The binder, an antibody Fv, covers a surface of helices and loops on a putative HNHc nuclease from Fusobacterium mortiferum, possibly one domain of a larger protein. Its heavy chain (HC) lies along a helix and reaches an adjoining loop, where the light chain (LC) also makes contact. Every structure and binding outcome described here is computed, with none measured.

Target sequence: MERITEKQRRYIFVLVRNYADLTKYTPEEAREILTIIYCHQNSVPSFSLSDCSQERASDFIEFILKYTEEWGK

Starting design: VH: EVQLVESGGGLVQPGGSLKLSCAASGFIFSVVDVHWVRQASGKGLEWVGRIRGKVPSYATAYAASMRGRLTISRDDSKNTAFLQMNSLKSDDTAMYYCVIQEYLKALQWGQGTLVTVSS VL: DIVMTQSPLSLSVTPGEPASISCRSSQSLLDSNGKNYLEWYLQKPGQSPQPLIYLASKRASGVPDRFSGSGSGTDFTLKIIRVEAEDAGTYYCMQNRELPLTFGQGTRLEIK

Co-folded model of the target and the binder:
Amino acid sequence: MERITEKQRRYIFVLVRNYADLTKYTPEEAREILTIIYCHQNSVPSFSLSDCSQERASDFIEFILKYTEEWGK
Amino acid sequence: EVQLVESGGGLVQPGGSLKLSCAASGFIFSVVDVHWVRQASGKGLEWVGRIRGKVPSYATAYAASMRGRLTISRDDSKNTAFLQMNSLKSDDTAMYYCVIQEYLKALQWGQGTLVTVSS
Amino acid sequence: DIVMTQSPLSLSVTPGEPASISCRSSQSLLDSNGKNYLEWYLQKPGQSPQPLIYLASKRASGVPDRFSGSGSGTDFTLKIIRVEAEDAGTYYCMQNRELPLTFGQGTRLEIK
Repeated sequence: MERITEKQRRYIFVLVRNYADLTKYTPEEAREILTIIYCHQNSVPSFSLSDCSQERASDFIEFILKYTEEWGK
Repeated sequence: EVQLVESGGGLVQPGGSLKLSCAASGFIFSVVDVHWVRQASGKGLEWVGRIRGKVPSYATAYAASMRGRLTISRDDSKNTAFLQMNSLKSDDTAMYYCVIQEYLKALQWGQGTLVTVSS
Repeated sequence: DIVMTQSPLSLSVTPGEPASISCRSSQSLLDSNGKNYLEWYLQKPGQSPQPLIYLASKRASGVPDRFSGSGSGTDFTLKIIRVEAEDAGTYYCMQNRELPLTFGQGTRLEIK
């Protein structure tokens, strides 16, 4: 399995900071919350952005985009 | 479907104690914040306190007028939040609402449970 | 604490006519992210408050589009384009920018 790229990691942090700003969470809190919601919705175990697959990271990116879409409209 | 049900209200004498419960379903309960809001008969709405979700570490906050008399807690394994009220006074008589904050969405309110403090 | 002030406190409206309720906050509800943390609720007789509007202008799920919210900073307005009988009740604004959450006094809407 190909591992998470630096571009994916940076993009996730941008998305996480946007969520944090909208919700008044810190970035660390926002990342943890988004991970919990994602893992629950997709019935997958917890994972780390420092060591996850490119597929997981891509799927997580899509989740965050969809989950926060209402704010961009 | 989302459901919030408060319970534990009732008649209690001044100086007494009461513990309210808020049972939730239709949420990922560990990531929501829970507020308690009260309303005296024919009056406006007053925020009482909040307990945060698992993140960050279930931090609590209380209205200044209520500090020292209330404890908010939660049991995420039972999808339930609690409001422990002590040293109750007659002016604590109100409908008590459980209010769920799931971020990026409107707040969700339960039906309320009535607390009456009277001799 | 942020004080929320509503006007009018009571409003009587003929069915089919518009209604407008104002809410003013003692401090700005506009955050650096460009969002206003102002919400509107309707409490029908004998019921708990139900959400109408959040972030000043976004309708909550299931809320008819005859309800709209507008405003920014310290001045906010709830509008009902064509009032229906089911709209009767007490309307509250609430700020969700900081704790404690604080509410306006309420505006009772009656249908003539």

Residues are numbered sequentially along each chain, without a standard antibody scheme. Binder residues carry HC or LC, and all others belong to the target. Each step is compared with the baseline, the best design so far.

## Step 1: LC E98I

LC E98, in CDR-L3, only grazes K24. With isoleucine in its place, predicted binding is essentially unchanged. The new side chain finds no lasting partner, while LC S32 gains a hydrogen bond to K24 and LC K35 leaves L22. The glutamate probably contributes little, and the starting design remains the baseline.

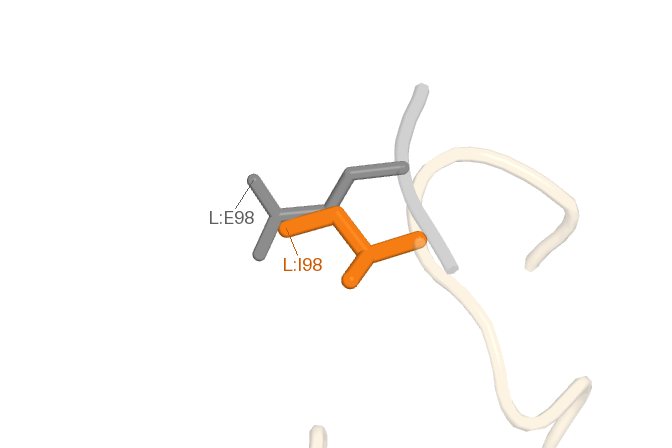
LC E98I has no target residue near enough to draw; close-ups show the old side chain in gray, the new one in orange and target residues in blue. In every panel, a dashed line is a polar contact in that particular model; only those that persist from model to model count as bonds in the text.

## Step 2: HC I28M, LC Y37E and LC R97W

HC I28, in CDR-H1, rests against I37 and H40. LC Y37, in CDR-L1, hydrogen-bonds to the L22 backbone and leans on K24, and LC R97, in CDR-L3, bonds to K24 through its backbone. With all three replaced, the modelled interface deteriorates, and the set is dropped.

The methionine trades I37 for I36, the tryptophan keeps the backbone bond, and the glutamate disengages. HC E102 gains a hydrogen bond to Y67, while LC K35 leaves L22. Lost packing may be responsible, but no single substitution can be blamed.

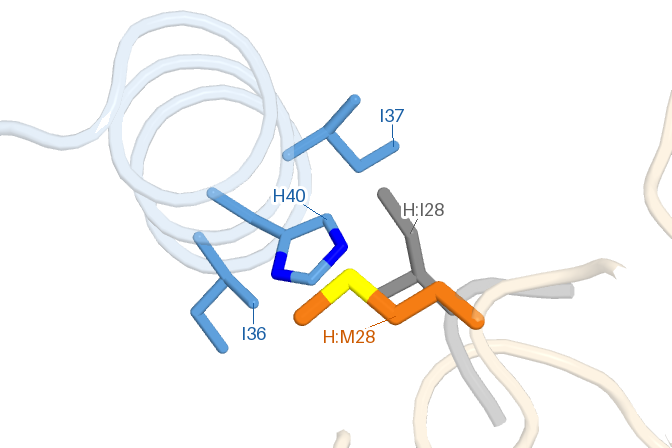
HC I28M is shown with target I36, I37 and H40.

## Step 3: LC Y54L

The framework residue LC Y54 hydrogen-bonds to E70. Leucine here leaves predicted binding about the same, so the baseline stands. It lacks a hydroxyl and makes no stable contact, suggesting that the bond to E70 is dispensable.

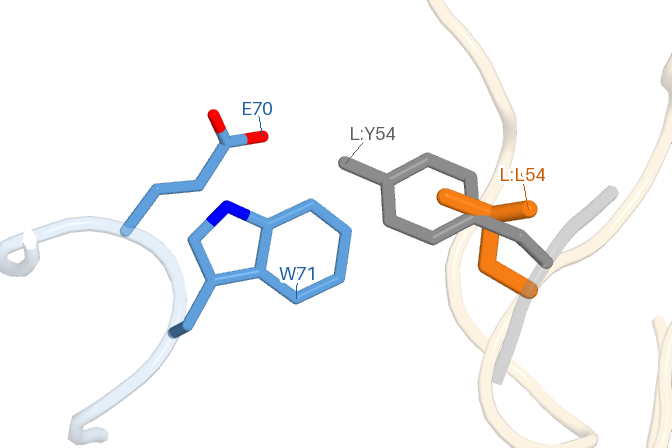
LC Y54L is shown with target E70 and W71.

## Step 4: HC V55Y

HC V55, in CDR-H2, sits against E29, E32 and I33 on the target helix. Tyrosine is computed to be unfavorable and is not kept. The ring retains E32 and I33 and reaches I36, but loses E29. A compact side chain may simply fit this stretch of helix better.

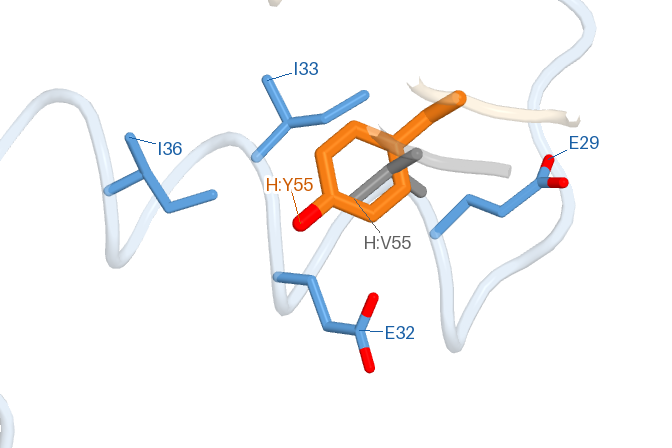
HC V55Y is shown with target E29, E32, I33 and I36.

## Step 5: LC Y54M

Methionine now replaces LC Y54, the hydrogen-bond partner of E70. The modelled interface holds level, and tyrosine stays. The flexible, nonpolar methionine settles against W71 instead, an exchange that apparently brings no net benefit.

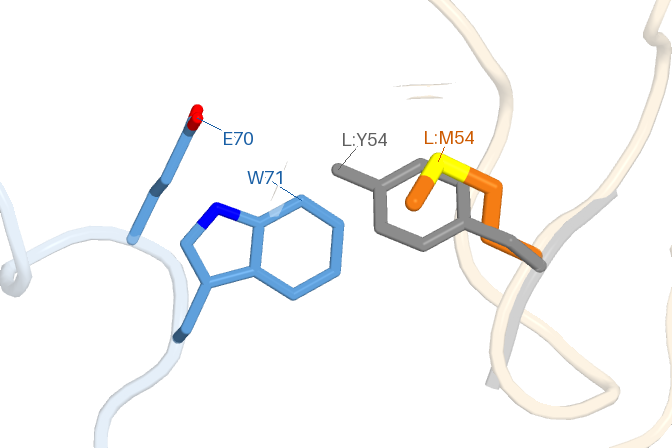
LC Y54M is shown with target E70 and W71.

## Step 6: HC S57G

HC S57, in CDR-H2, has no persistent contact with the target. On substitution to glycine, the modelled interface improves, and this design becomes the baseline.

Glycine makes no contact either, but its neighbor HC P56 now rests on Y25. The HC V31 backbone also hydrogen-bonds to Y25, and HC E102 to Y67. Glycine allows backbone angles that other residues resist, so it may let the loop settle more snugly.

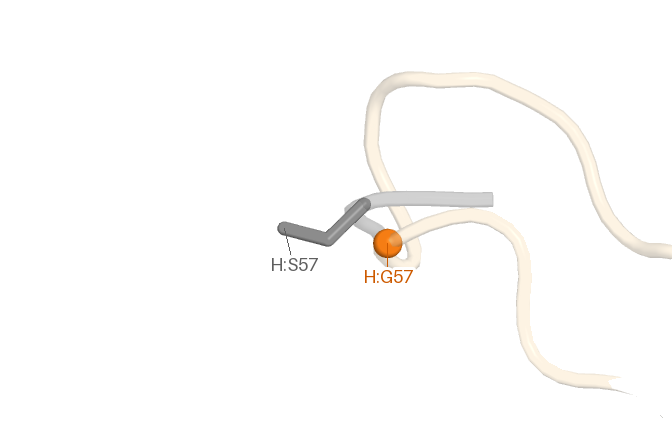
HC S57G is shown, with no target residue close enough to draw.

## Step 7: LC Y37K

LC Y37, which bonds to the L22 backbone and lies against K24, becomes lysine. Predicted binding shows no clear change, and the tyrosine is retained. Lysine merely brushes L22, while HC L104 loses T23 and LC K35 loses L22. The contacts do not explain why these losses cost so little.

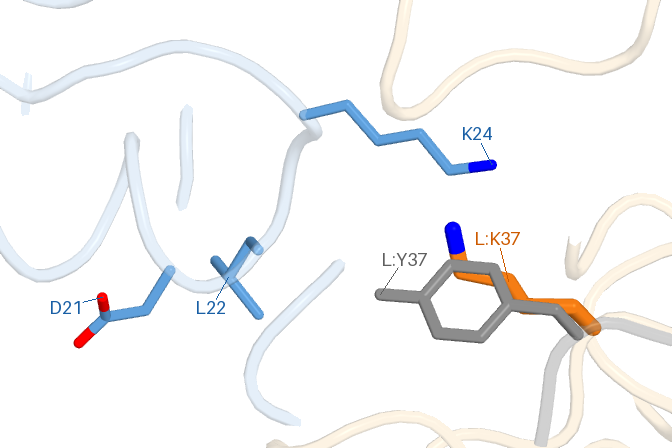
LC Y37K is shown with target D21, L22 and K24.

## Step 8: LC K35I

In the baseline, LC K35 of CDR-L1 touches L22 and hydrogen-bonds to the W71 backbone. Isoleucine is computed to be neutral and is not adopted. It keeps the L22 contact without the hydrogen bond. LC N33 gains packing against D21, while LC Y37 loses its bond to L22. A positive charge seems unnecessary here.

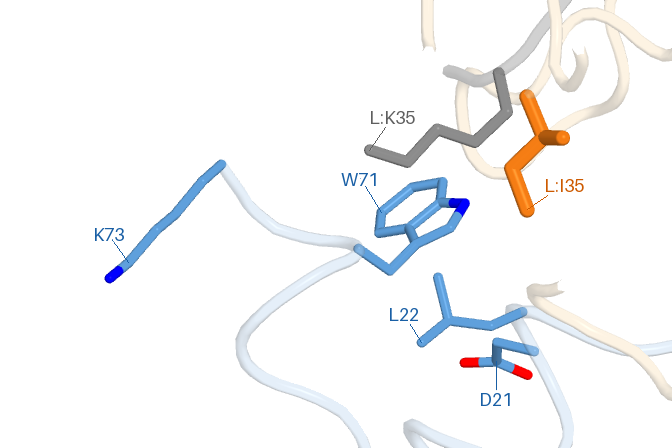
LC K35I is shown with target D21, L22, W71 and K73.

## Step 9: LC K58Y

LC K58, in CDR-L2, hydrogen-bonds to the E70 backbone and lies against W71. With tyrosine, predicted binding is about unchanged, as the same baseline carries on. The ring contacts both E70 and W71, perhaps making up in packing for the lost bond.

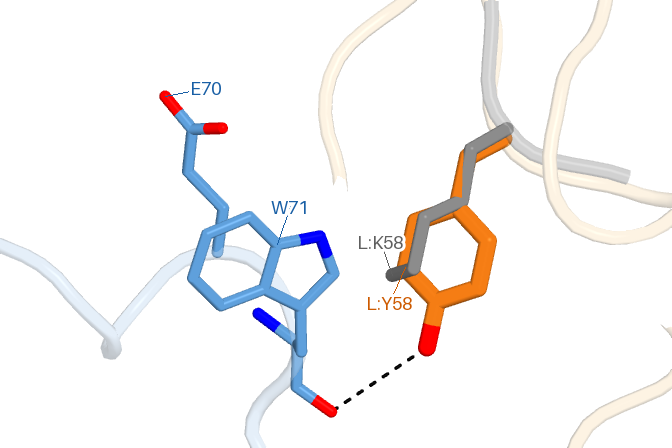
LC K58Y is shown with target E70 and W71.

## Step 10: HC Y103Q

HC Y103, in CDR-H3, lies over the target loop at T23 and Y25. Glutamine is computed to be favorable and joins HC S57G in the baseline.

It keeps both contacts, adds K24 and hydrogen-bonds to the K24 backbone, although HC E102 loses its bond to Y67. Loops often expose unpaired backbone groups, and a slender, flexible amide probably reaches them more easily than a rigid ring does.

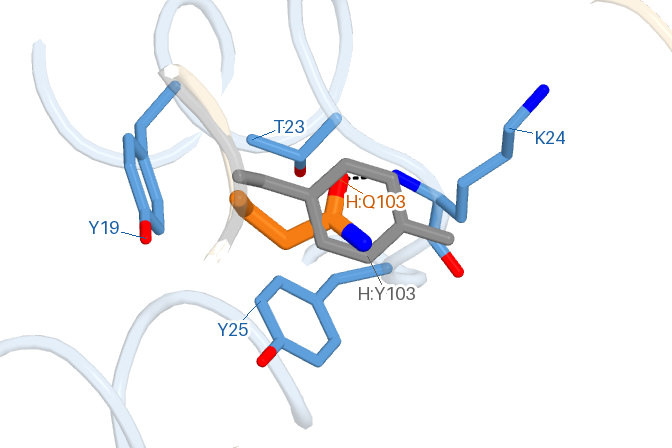
HC Y103Q is shown with target Y19, T23, K24 and Y25.

## Step 11: LC Y54P

In the current baseline, LC Y54 rests against W71. When it becomes proline, predicted binding is reduced, and the substitution is discarded.

Proline still touches W71, but HC Q103 loses T23 and Y25, and LC D31 comes close to the like-charged D21. HC R52 gains contact with Y25, and LC K35 bonds to the K73 backbone. Since leucine and methionine are tolerated, proline's constrained backbone is the likely problem, perhaps shifting how the whole Fv sits.

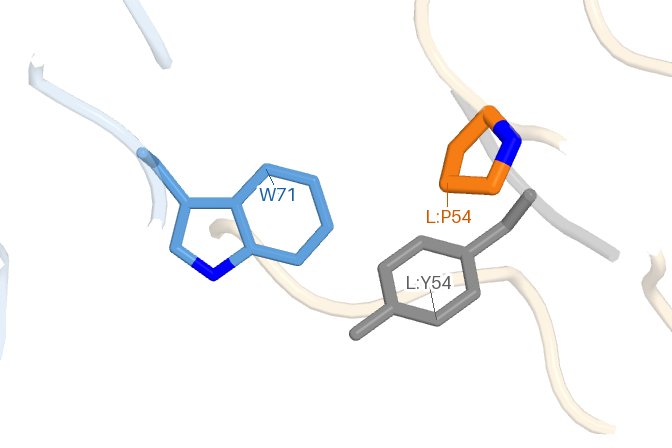
LC Y54P is shown with target W71.

## Step 12: HC Q101E, HC L107M and LC K35L

HC Q101 and HC L107, both in CDR-H3, have no regular target partner, and LC K35 now only skims L22 and W71. With the three substitutions together, the modelled interface improves, and all enter the baseline.

HC E101 forms a salt bridge with K24, LC L35 nestles against L22 and W71, and HC M107 stays out of contact. LC N33 gains L22 and LC N96 adds a hydrogen bond to K24, while LC Y37 loses its L22 bond and LC Y54 leaves W71. Charge pairing and nonpolar packing are both plausible causes, but their shares cannot be separated.

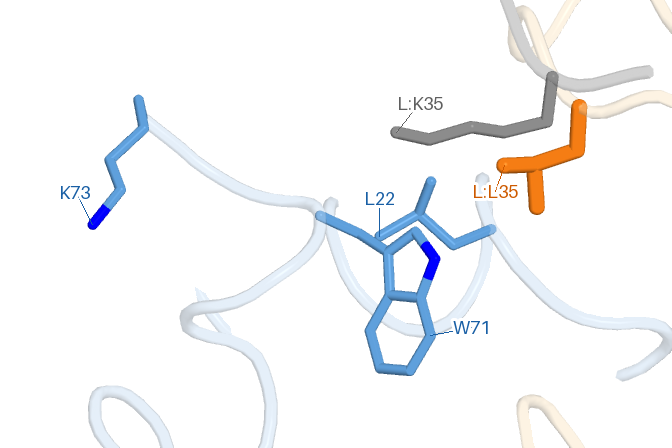
LC K35L is shown with target L22, W71 and K73.

## Step 13: HC R52Q, LC Y54M and LC N96Y

HC R52, in CDR-H2, bonds to the K24 backbone, and LC Y54 is at the fringe of W71. LC N96, in CDR-L3, bonds to K24 through both backbone and side chain. Replacing all three leaves predicted binding much the same, and none is carried forward.

The glutamine loses contact, the methionine meets W71, and the tyrosine keeps only the backbone bond. HC P56 leaves Y25 and LC N33 leaves L22. Either the lost contacts are minor or the substitutions offset one another.

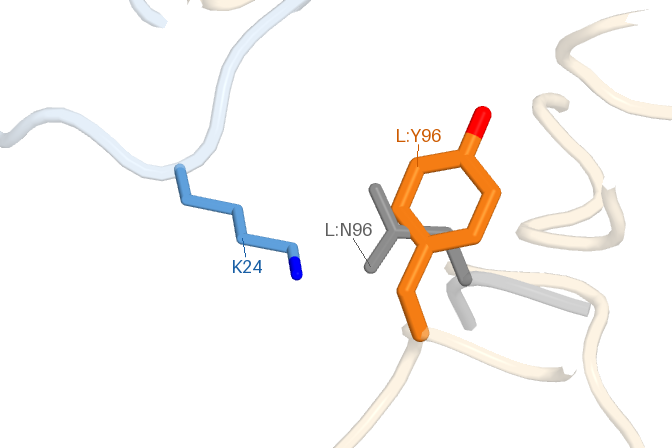
LC N96Y is shown with target K24.

## Step 14: HC P56A

HC P56, in CDR-H2, lies against Y25 and E29. Alanine is computed to make little difference, so proline stays. The smaller residue hardly reaches E29, and the bonds from HC V31 to Y25 and HC R52 to K24 disappear. That the outcome holds without these Y25 contacts cautions against crediting them for the gain in step 6.

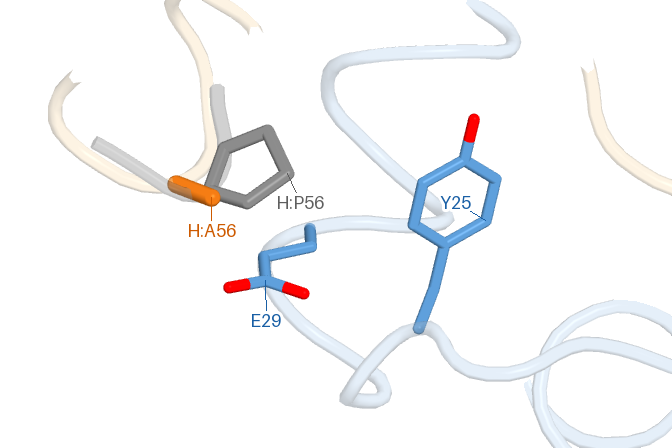
HC P56A is shown with target Y25 and E29.

## Step 15: HC V55R

HC V55, still against E29, E32 and I33, becomes arginine. The modelled interface deteriorates, and valine is kept. Like tyrosine, arginine contacts E32, I33 and I36 but loses E29; LC N33 also leaves L22. No salt bridge appears despite the nearby glutamates, so size probably matters more than charge here.

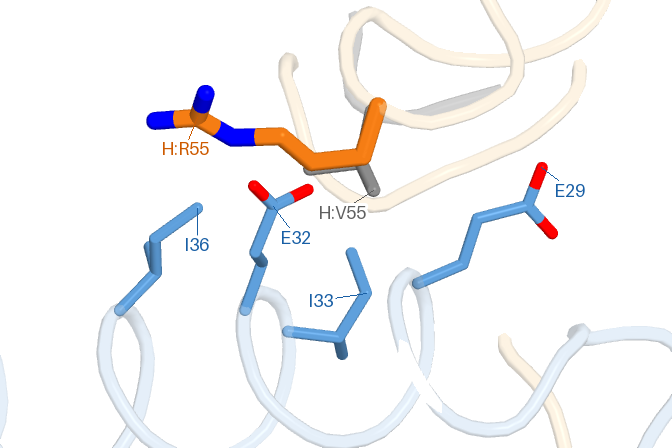
HC V55R is shown with target E29, E32, I33 and I36.

## What the target wants from a binder

The best design is the baseline from step 12, carrying HC S57G, HC Q101E, HC Y103Q, HC L107M and LC K35L. Its predicted binding is greatly improved over the start, and its interface is modelled with confidence.

Final design: VH: EVQLVESGGGLVQPGGSLKLSCAASGFIFSVVDVHWVRQASGKGLEWVGRIRGKVPGYATAYAASMRGRLTISRDDSKNTAFLQMNSLKSDDTAMYYCVIEEQLKAMQWGQGTLVTVSS VL: DIVMTQSPLSLSVTPGEPASISCRSSQSLLDSNGLNYLEWYLQKPGQSPQPLIYLASKRASGVPDRFSGSGSGTDFTLKIIRVEAEDAGTYYCMQNRELPLTFGQGTRLEIK

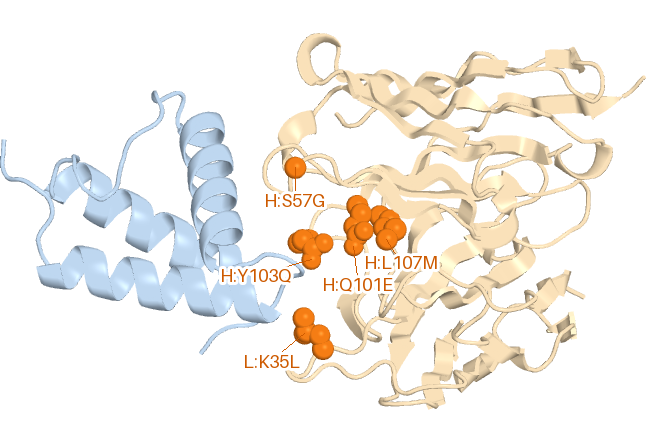
The final complex shows the target in pale blue, the binder in pale orange and the side chains that differ from the start as orange spheres.

Around the T23–Y25 loop, the predictions favor polar partners, most clearly glutamine at HC 103. K24 is the hub, also engaging HC R52, LC N96 and the acidic HC E101, although that glutamate is never tested alone.

Elsewhere, the favored design relies largely on aliphatic side chains. HC I28, HC V31 and HC V55 line the helix from E29 to H40. HC L104 and LC L35 cover L22 and W71, with LC L55 also against W71. Glycine is favored at HC 57, apparently for its backbone freedom.

LC 35, 37, 54, 58 and 98 and HC 56 each tolerate some substitution with little predicted effect. The predictions argue against large side chains at HC 55, proline at LC 54, and the combination of HC I28M, LC Y37E and LC R97W.